# Nanobody replacements at the surface of an H-type lectin domain

The starting design is a 116-residue nanobody, modelled against an H-type lectin domain-containing protein from a Pseudomonadota bacterium.

Target sequence: MTRVRASATTTALAASLVVKADRGTLYGLTGYNNRSSSQFIQIHDASSLPADAAVPTIVFQVPATSPFSLDYNEGREFQVGIVVSNSSTAATKTIGSADCWFDVQYI

Starting nanobody: EVKLVESGGGLVQPGGSLRLSCAASGSDEEEYWSGWYRQTPGKQRDLVADIELDGSIHYGDSVKGRFTISRDNTKNTVYLQMNSLKPEDTAVYYCYGVWSDNTLYWGQGTQVTVSS

Structure prediction before any mutation:
Amino acid sequence: MTRVRASATTTALAASLVVKADRGTLYGLTGYNNRSSSQFIQIHDASSLPADAAVPTIVFQVPATSPFSLDYNEGREFQVGIVVSNSSTAATKTIGSADCWFDVQYI
Amino acid sequence: EVKLVESGGGLVQPGGSLRLSCAASGSDEEEYWSGWYRQTPGKQRDLVADIELDGSIHYGDSVKGRFTISRDNTKNTVYLQMNSLKPEDTAVYYCYGVWSDNTLYWGQGTQVTVSS
Repeated sequence: MTRVRASATTTALAASLVVKADRGTLYGLTGYNNRSSSQFIQIHDASSLPADAAVPTIVFQVPATSPFSLDYNEGREFQVGIVVSNSSTAATKTIGSADCWFDVQYI
Repeated sequence: EVKLVESGGGLVQPGGSLRLSCAASGSDEEEYWSGWYRQTPGKQRDLVADIELDGSIHYGDSVKGRFTISRDNTKNTVYLQMNSLKPEDTAVYYCYGVWSDNTLYWGQGTQVTVSS
């Protein structure tokens, strides 16, 4: 029995989105980087937005003023929760301004 | 399943050199972003250097001009050449890599100690 996917989306420009505060499975992320420079988008295995310096599970760079998307057909499991954040650094979280849109599909 | 193994750390005198290596195994996908962070006790990890698949390189300000990052894609190995070492460079050096599925992996760390 396939579980019905949920979605979580930003309603204003944001630096982060708590997608799920409990274990879950990530299937997709789309969004837009409204910043006039490139930055990183990170996905953390956490139940709330972690402090800066936290190590993400997933990271990718997005060019300035550009859309982005990830798709994981088989799902990516998160043991604690799912939180998306922008960051000025790749391998640790250094949260930026509220300048992104996020739209996440998950269970 | 990806495993990153650092090597090349050790004790060196000020002004000396070391070369760190970070070998990756366990994935059919290509590593397209990789680099080095370092950490002293009680502090956050700081960027040392990273390199993208397209060859773009970024260095931390304190190491620019002294350290050189390079990558051998045929061996899935990233190197950090550290010259003109100072006591302030003493730290645990961690390699990291991001694969084409955007998963971030870290190595176990290797100790570099610069002291007379």

All structures and binding outcomes here come from computation rather than experiment. Numbering is sequential along each chain.

The nanobody lays CDR3 along a target strand, with Asn102 and Leu104 pairing backbone to backbone with target Val59 and Thr57. The Asp101 backbone hydrogen-bonds to target Tyr72 and Arg76, and Thr103 also bonds to Arg76. In CDR1, Trp33 rests against target Phe40, Gln61 and Ala90, while binder Tyr37, Tyr96, Leu104 and Trp106 surround target Ala91. Each round modifies the template, meaning the best design so far.

## 1. Position 101

The first replacement is aspartate 101 to glutamate, and predicted binding is essentially unchanged. This CDR3 residue keeps its backbone hydrogen bonds to target Tyr72 and Arg76, which probably depend little on side-chain length. Added contact with Tyr72 brings no clear benefit, and the template stays.

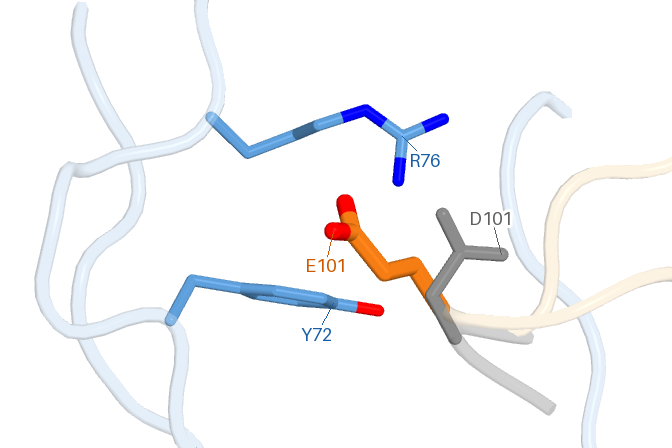
Aspartate 101 to glutamate beside target Tyr72 and Arg76, with the old side chain gray, the new one orange and target residues blue. Each close-up shows one of several predicted models, with close polar atoms joined by dashes; the text goes by what most predictions agree on, which may be fewer bonds.

## 2. Position 103

The binder is altered by changing threonine 103 to glycine, and its modelled grip loosens. The variant cannot be placed reliably and is dropped. Glycine lacks the hydroxyl available to bond with target Arg76, and its flexibility may also unsettle the strand pairing on either side.

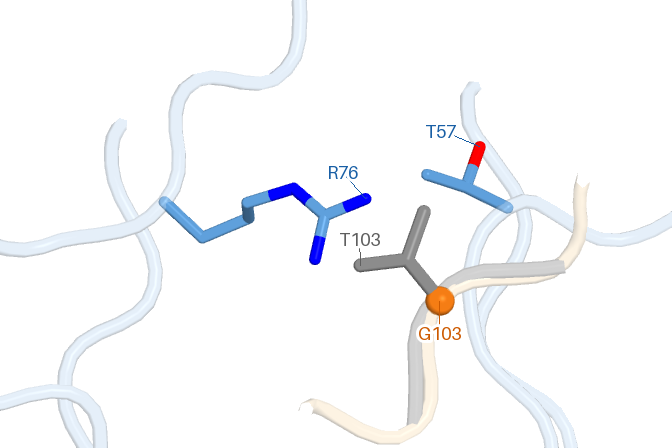
Threonine 103 to glycine, with target Thr57 and Arg76.

## 3. Positions 33 and 102

Tryptophan 33 to phenylalanine with asparagine 102 to glycine is computed to be inconsequential, so neither is kept. Phe33 still meets target Phe40 and Ala90 but trades Gln61 for Val59, and Gly102 preserves the backbone pairing with Val59. Binder Tyr96 gains contact with Ala90, while Tyr37 and Leu104 lose their hydrogen bonds to the target backbone.

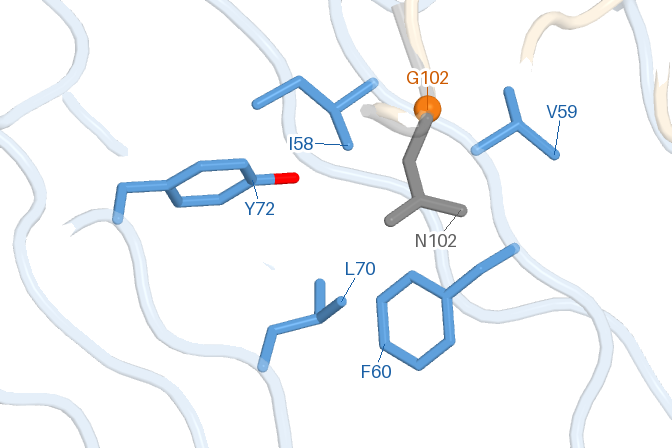
Asparagine 102 to glycine, with target Ile58, Val59, Phe60, Leu70 and Tyr72.

## 4. Position 103

Relative to the template, threonine 103 to aspartate is predicted to bind far worse. An acid might seem suited to target Arg76, yet no dependable binding mode emerges. Aspartate favors extended strands less than the β-branched threonine does, which may outweigh any charge attraction. Thr103 stays.

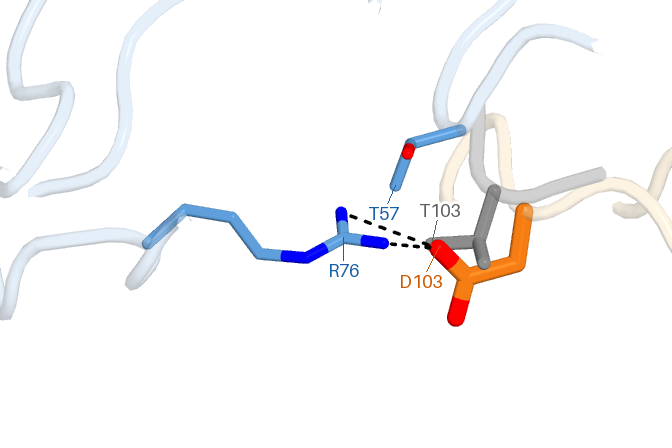
Threonine 103 to aspartate, with target Thr57 and Arg76.

## 5. Position 102

The next replacement is asparagine 102 to leucine, and predicted binding declines. The variant's placement is uncertain, so the backbone pairing with target Val59 cannot be confirmed. Since glycine preserved that pairing, the difficulty may be leucine's nonpolar bulk more than the missing amide. It is discarded.

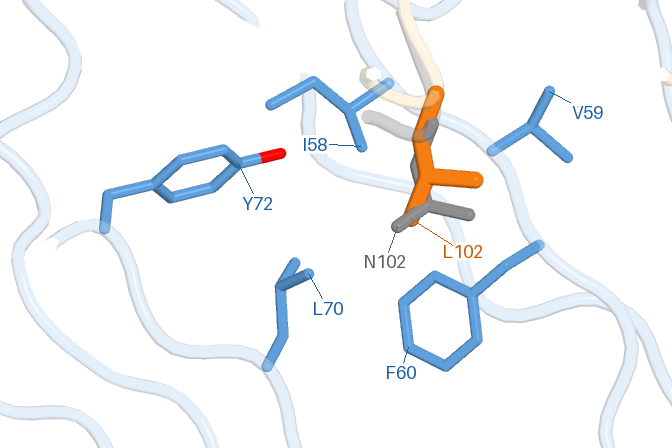
Asparagine 102 to leucine, with target Ile58, Val59, Phe60, Leu70 and Tyr72.

## 6. Positions 32 and 102

Changing tyrosine 32 to arginine and asparagine 102 to glycine leaves the modelled grip about as it was. In CDR1, Tyr32 only grazes target Val59 and Phe60, and arginine finds no lasting partner. Gly102 again pairs with Val59, and binder Asp101 gains a salt bridge to Arg76 without evident benefit. The template stands.

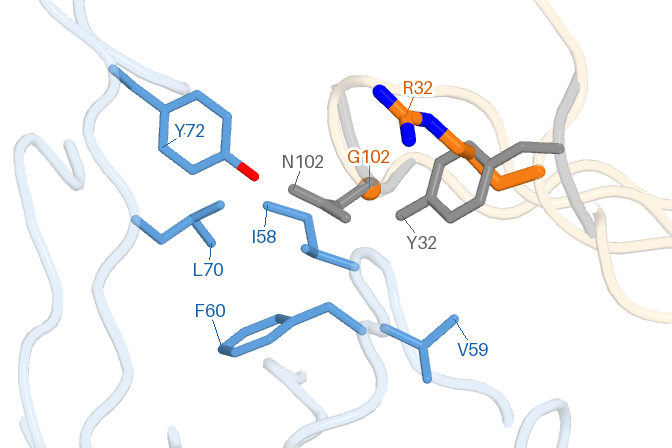
Asparagine 102 to glycine and tyrosine 32 to arginine, with target Ile58, Val59, Phe60, Leu70 and Tyr72.

## 7. Position 96

The tyrosine 96 to histidine variant is computed to be neutral and is not retained. At the base of CDR3, either ring leans against target Ala91, suggesting that this small nonpolar partner does not require the full tyrosine side chain.

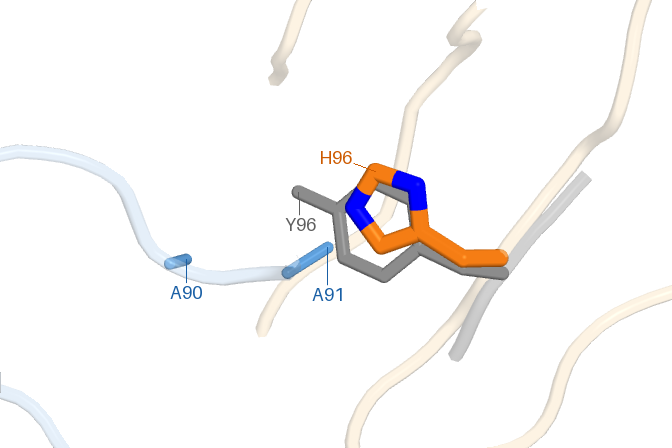
Tyrosine 96 to histidine, with target Ala90 and Ala91.

## 8. Positions 32 and 104

Combining tyrosine 32 to serine with leucine 104 to phenylalanine gives much weaker predicted binding than the template. The pair yields no trustworthy pose and is dropped. Leu104 fits among target Pro56, Val59 and Ala91, where a rigid ring may be too large, although a contribution from Ser32 cannot be excluded.

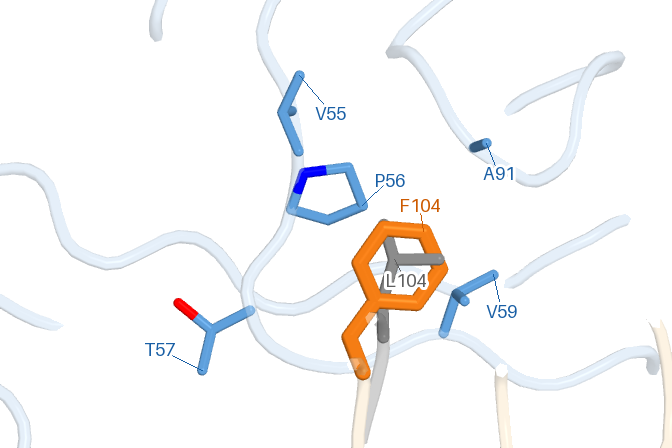
Leucine 104 to phenylalanine, with target Val55, Pro56, Thr57, Val59 and Ala91.

## 9. Position 104

A single replacement is made, leucine 104 to alanine, and predicted binding falls sharply. The complex again has no well-defined arrangement. A methyl group probably cannot span target Pro56, Val59 and Ala91, leaving the backbone pairing with Thr57 without nonpolar support. Leu104 stays.

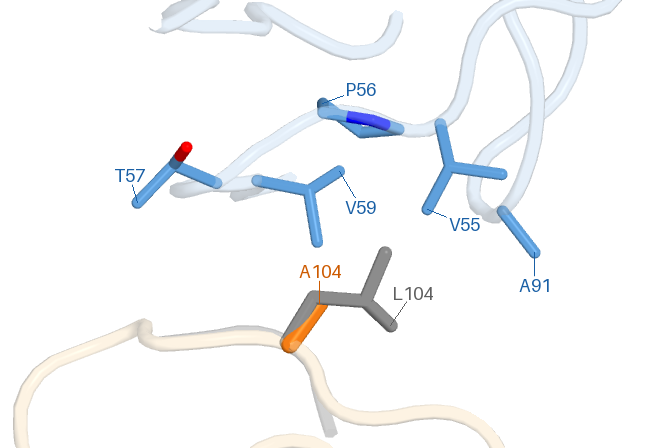
Leucine 104 to alanine, with target Val55, Pro56, Thr57, Val59 and Ala91.

## 10. Positions 32 and 101

With tyrosine 32 changed to leucine and aspartate 101 to glutamate, the modelled grip is much the same. Leu32 makes no persistent target contact, and Glu101 retains the backbone bonds to target Tyr72 and Arg76. Binder Tyr37 loses its hydrogen bond to Ala91 at little apparent cost. Neither replacement is kept.

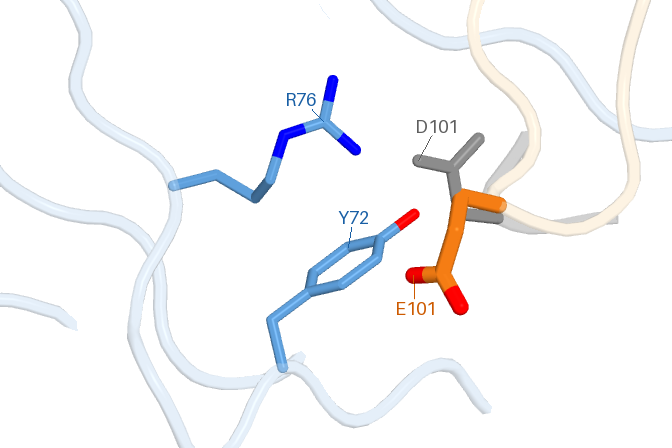
Aspartate 101 to glutamate, with target Tyr72 and Arg76.

## 11. Positions 53 and 96

Leucine 53 to glutamate with tyrosine 96 to proline is computed to be strongly beneficial, and this becomes the template. Position 53, in CDR2, has no stable target contact before or after. Pro96 still touches target Ala91, while binder Trp33 now reaches Ala91 and Trp106 reaches Thr92. The compact proline may let this target loop settle closer, but neither replacement is tested alone.

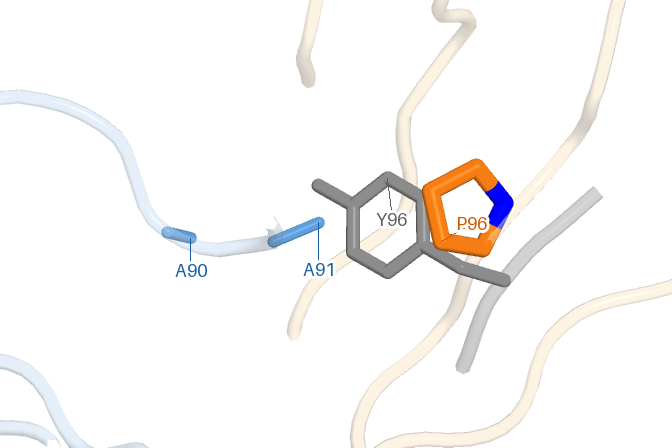
Tyrosine 96 to proline, with target Ala90 and Ala91.

## 12. Positions 52 and 54

Relative to the new template, glutamate 52 to aspartate with aspartate 54 to tyrosine is expected to bind better, and both are carried forward. The shorter Asp52 maintains its contact and hydrogen bond with target Gln61. Tyr54 lies against Gln61, where Asp54 had no regular partner. That added surface plausibly helps, though the two effects are not separated.

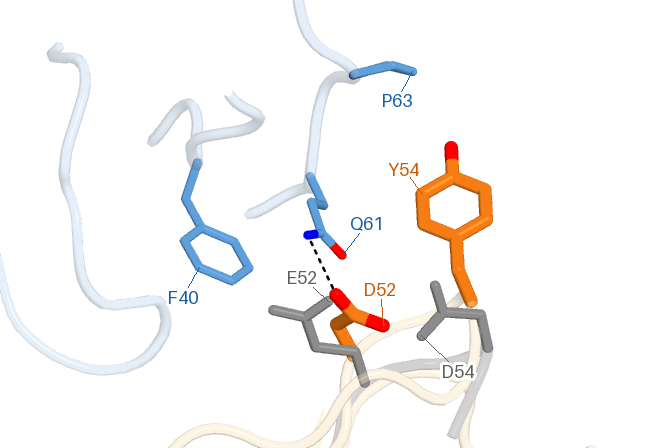
Glutamate 52 to aspartate and aspartate 54 to tyrosine, with target Phe40, Gln61 and Pro63.

## 13. Position 53

The replacement here is glutamate 53 to arginine, with no appreciable change in predicted binding. The Glu53 backbone now hydrogen-bonds to target Gln61. Arginine keeps that bond, rests against Gln61 and bonds to its backbone, while binder Asn102 gains contact with Phe60. Tolerance of the reversal suggests that charge matters little here. Glu53 remains.

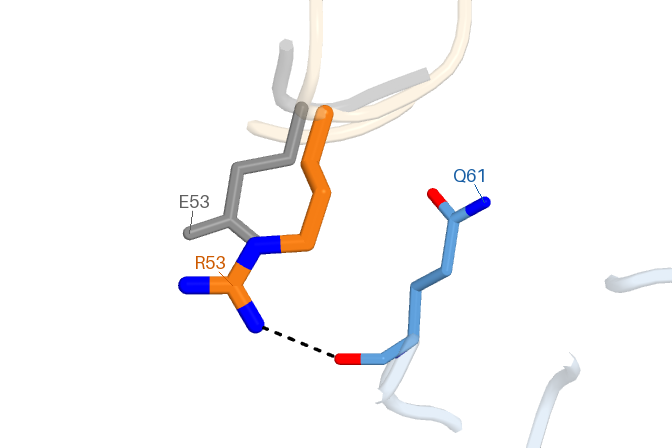
Glutamate 53 to arginine, with target Gln61.

## 14. Position 32

The binder is altered by changing tyrosine 32 to valine, and its modelled grip tightens. Neither side chain engages the target consistently, but binder Glu53 now lies against target Gln61 and bonds to its backbone. The benefit is presumably indirect, perhaps through loop shape, and similar contacts brought no gain in round 13. Val32 joins the template.

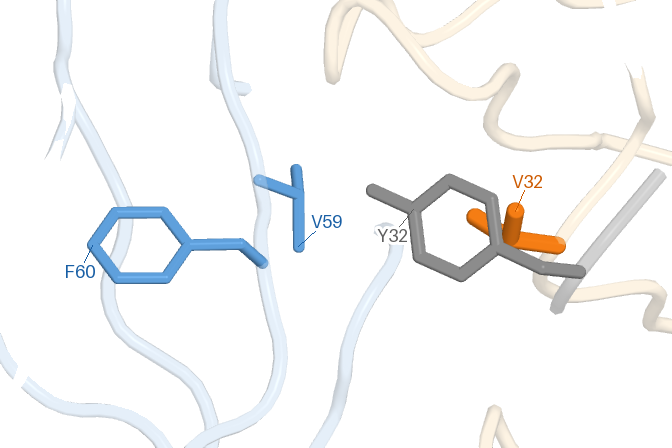
Tyrosine 32 to valine, with target Val59 and Phe60.

## 15. Positions 52 and 103

Aspartate 52 to tyrosine with threonine 103 to glutamate is computed to be strongly detrimental, and both are discarded. Tyr52 keeps a hydrogen bond to target Gln61 and reaches Phe40, while Glu103 touches Ile58 and forms a salt bridge with Arg76. However, binder Glu53 loses its hold on Gln61. Crowding by Tyr52 or the loss of threonine could each be responsible.

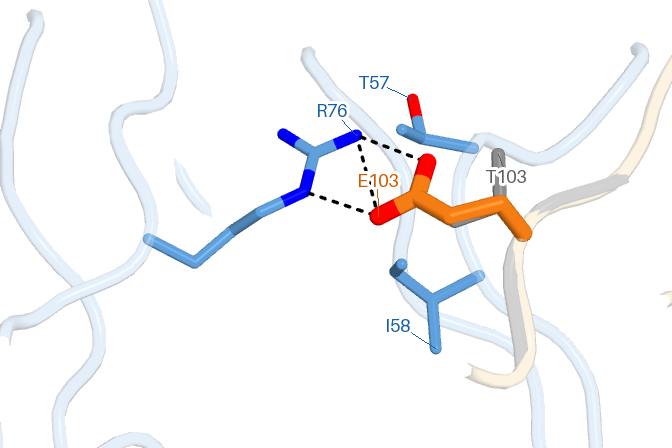
Threonine 103 to glutamate, with target Thr57, Ile58 and Arg76.

## 16. Positions 33 and 54

Relative to the template, tryptophan 33 to isoleucine with tyrosine 54 to lysine is predicted to bind far worse, and is dropped. Ile33 retains target Ala90 but loses Phe40 and Ala91. Lys54 gives up tyrosine's contacts with Gln61 and Pro63, and binder Asp52 and Glu53 also lose bonds to Gln61. A salt bridge from binder Asp101 to Arg76 apparently cannot offset the missing aromatic surfaces.

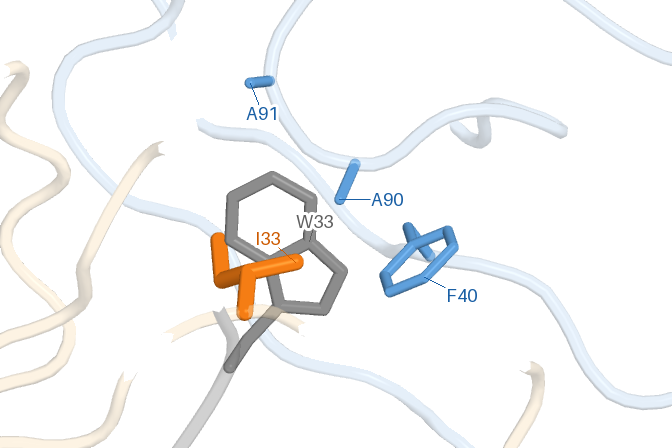
Tryptophan 33 to isoleucine, with target Phe40, Ala90 and Ala91.

## 17. Position 54

The replacement is tyrosine 54 to histidine, and predicted binding declines. The smaller, more polar ring does not hold target Gln61 or Pro63. Binder Asp52 also releases Gln61, and the Glu53 backbone loses its bond to it, suggesting that tyrosine steadies this part of CDR2. Tyr54 stays.

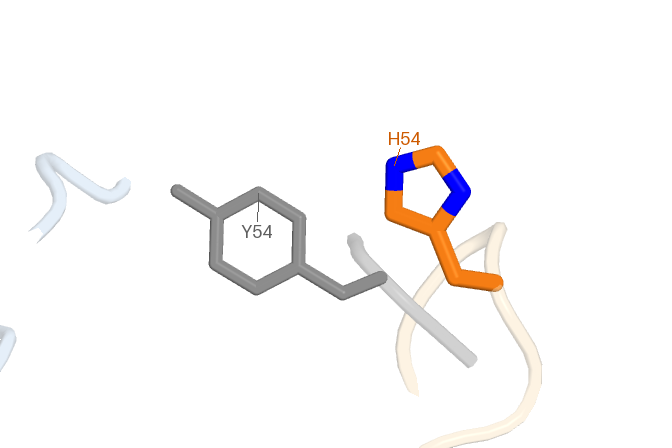
Tyrosine 54 to histidine, with the old binder laid onto the new pose and no target residue close enough to be drawn.

## The best design and what the target favors

The best design comes from round 14 and carries Val32, Asp52, Glu53, Tyr54 and Pro96. Its interface is modelled with confidence, and it is predicted to bind far better than the starting nanobody.

Final nanobody: EVKLVESGGGLVQPGGSLRLSCAASGSDEEEVWSGWYRQTPGKQRDLVADIDEYGSIHYGDSVKGRFTISRDNTKNTVYLQMNSLKPEDTAVYYCPGVWSDNTLYWGQGTQVTVSS

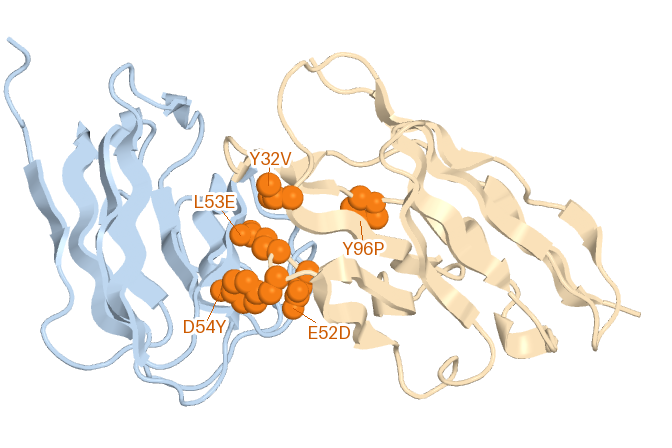
The whole final complex, with the target pale blue, the binder pale orange and side chains that differ from the start shown as orange spheres.

The predictions favor a CDR3 that pairs with target Thr57 and Val59. This calls for a medium-sized aliphatic leucine at binder position 104, threonine at 103 facing target Arg76, and asparagine or glycine at 102. Position 101 works through its backbone and accepts either acid.

Around target Phe40 and the Ala90 to Thr92 loop, the models favor an aromatic residue at binder position 33, retained alongside framework Tyr37 and Trp106. At target Gln61 and Pro63, they favor tyrosine at binder position 54 beside a hydrogen-bonding acid at 52, while 53 accepts either charge. Valine at 32 appears to help indirectly, and proline at 96 is supported only in combination with Glu53.

The predictions argue against alanine at 104, glycine or aspartate at 103, leucine at 102 and histidine at 54. Phe104, Glu103, Tyr52, Ile33 and Lys54 are also suspect, though each appears only within a pair. No variant that adds a salt bridge to target Arg76 improves predicted binding, so close fit and backbone pairing appear to be the better guides.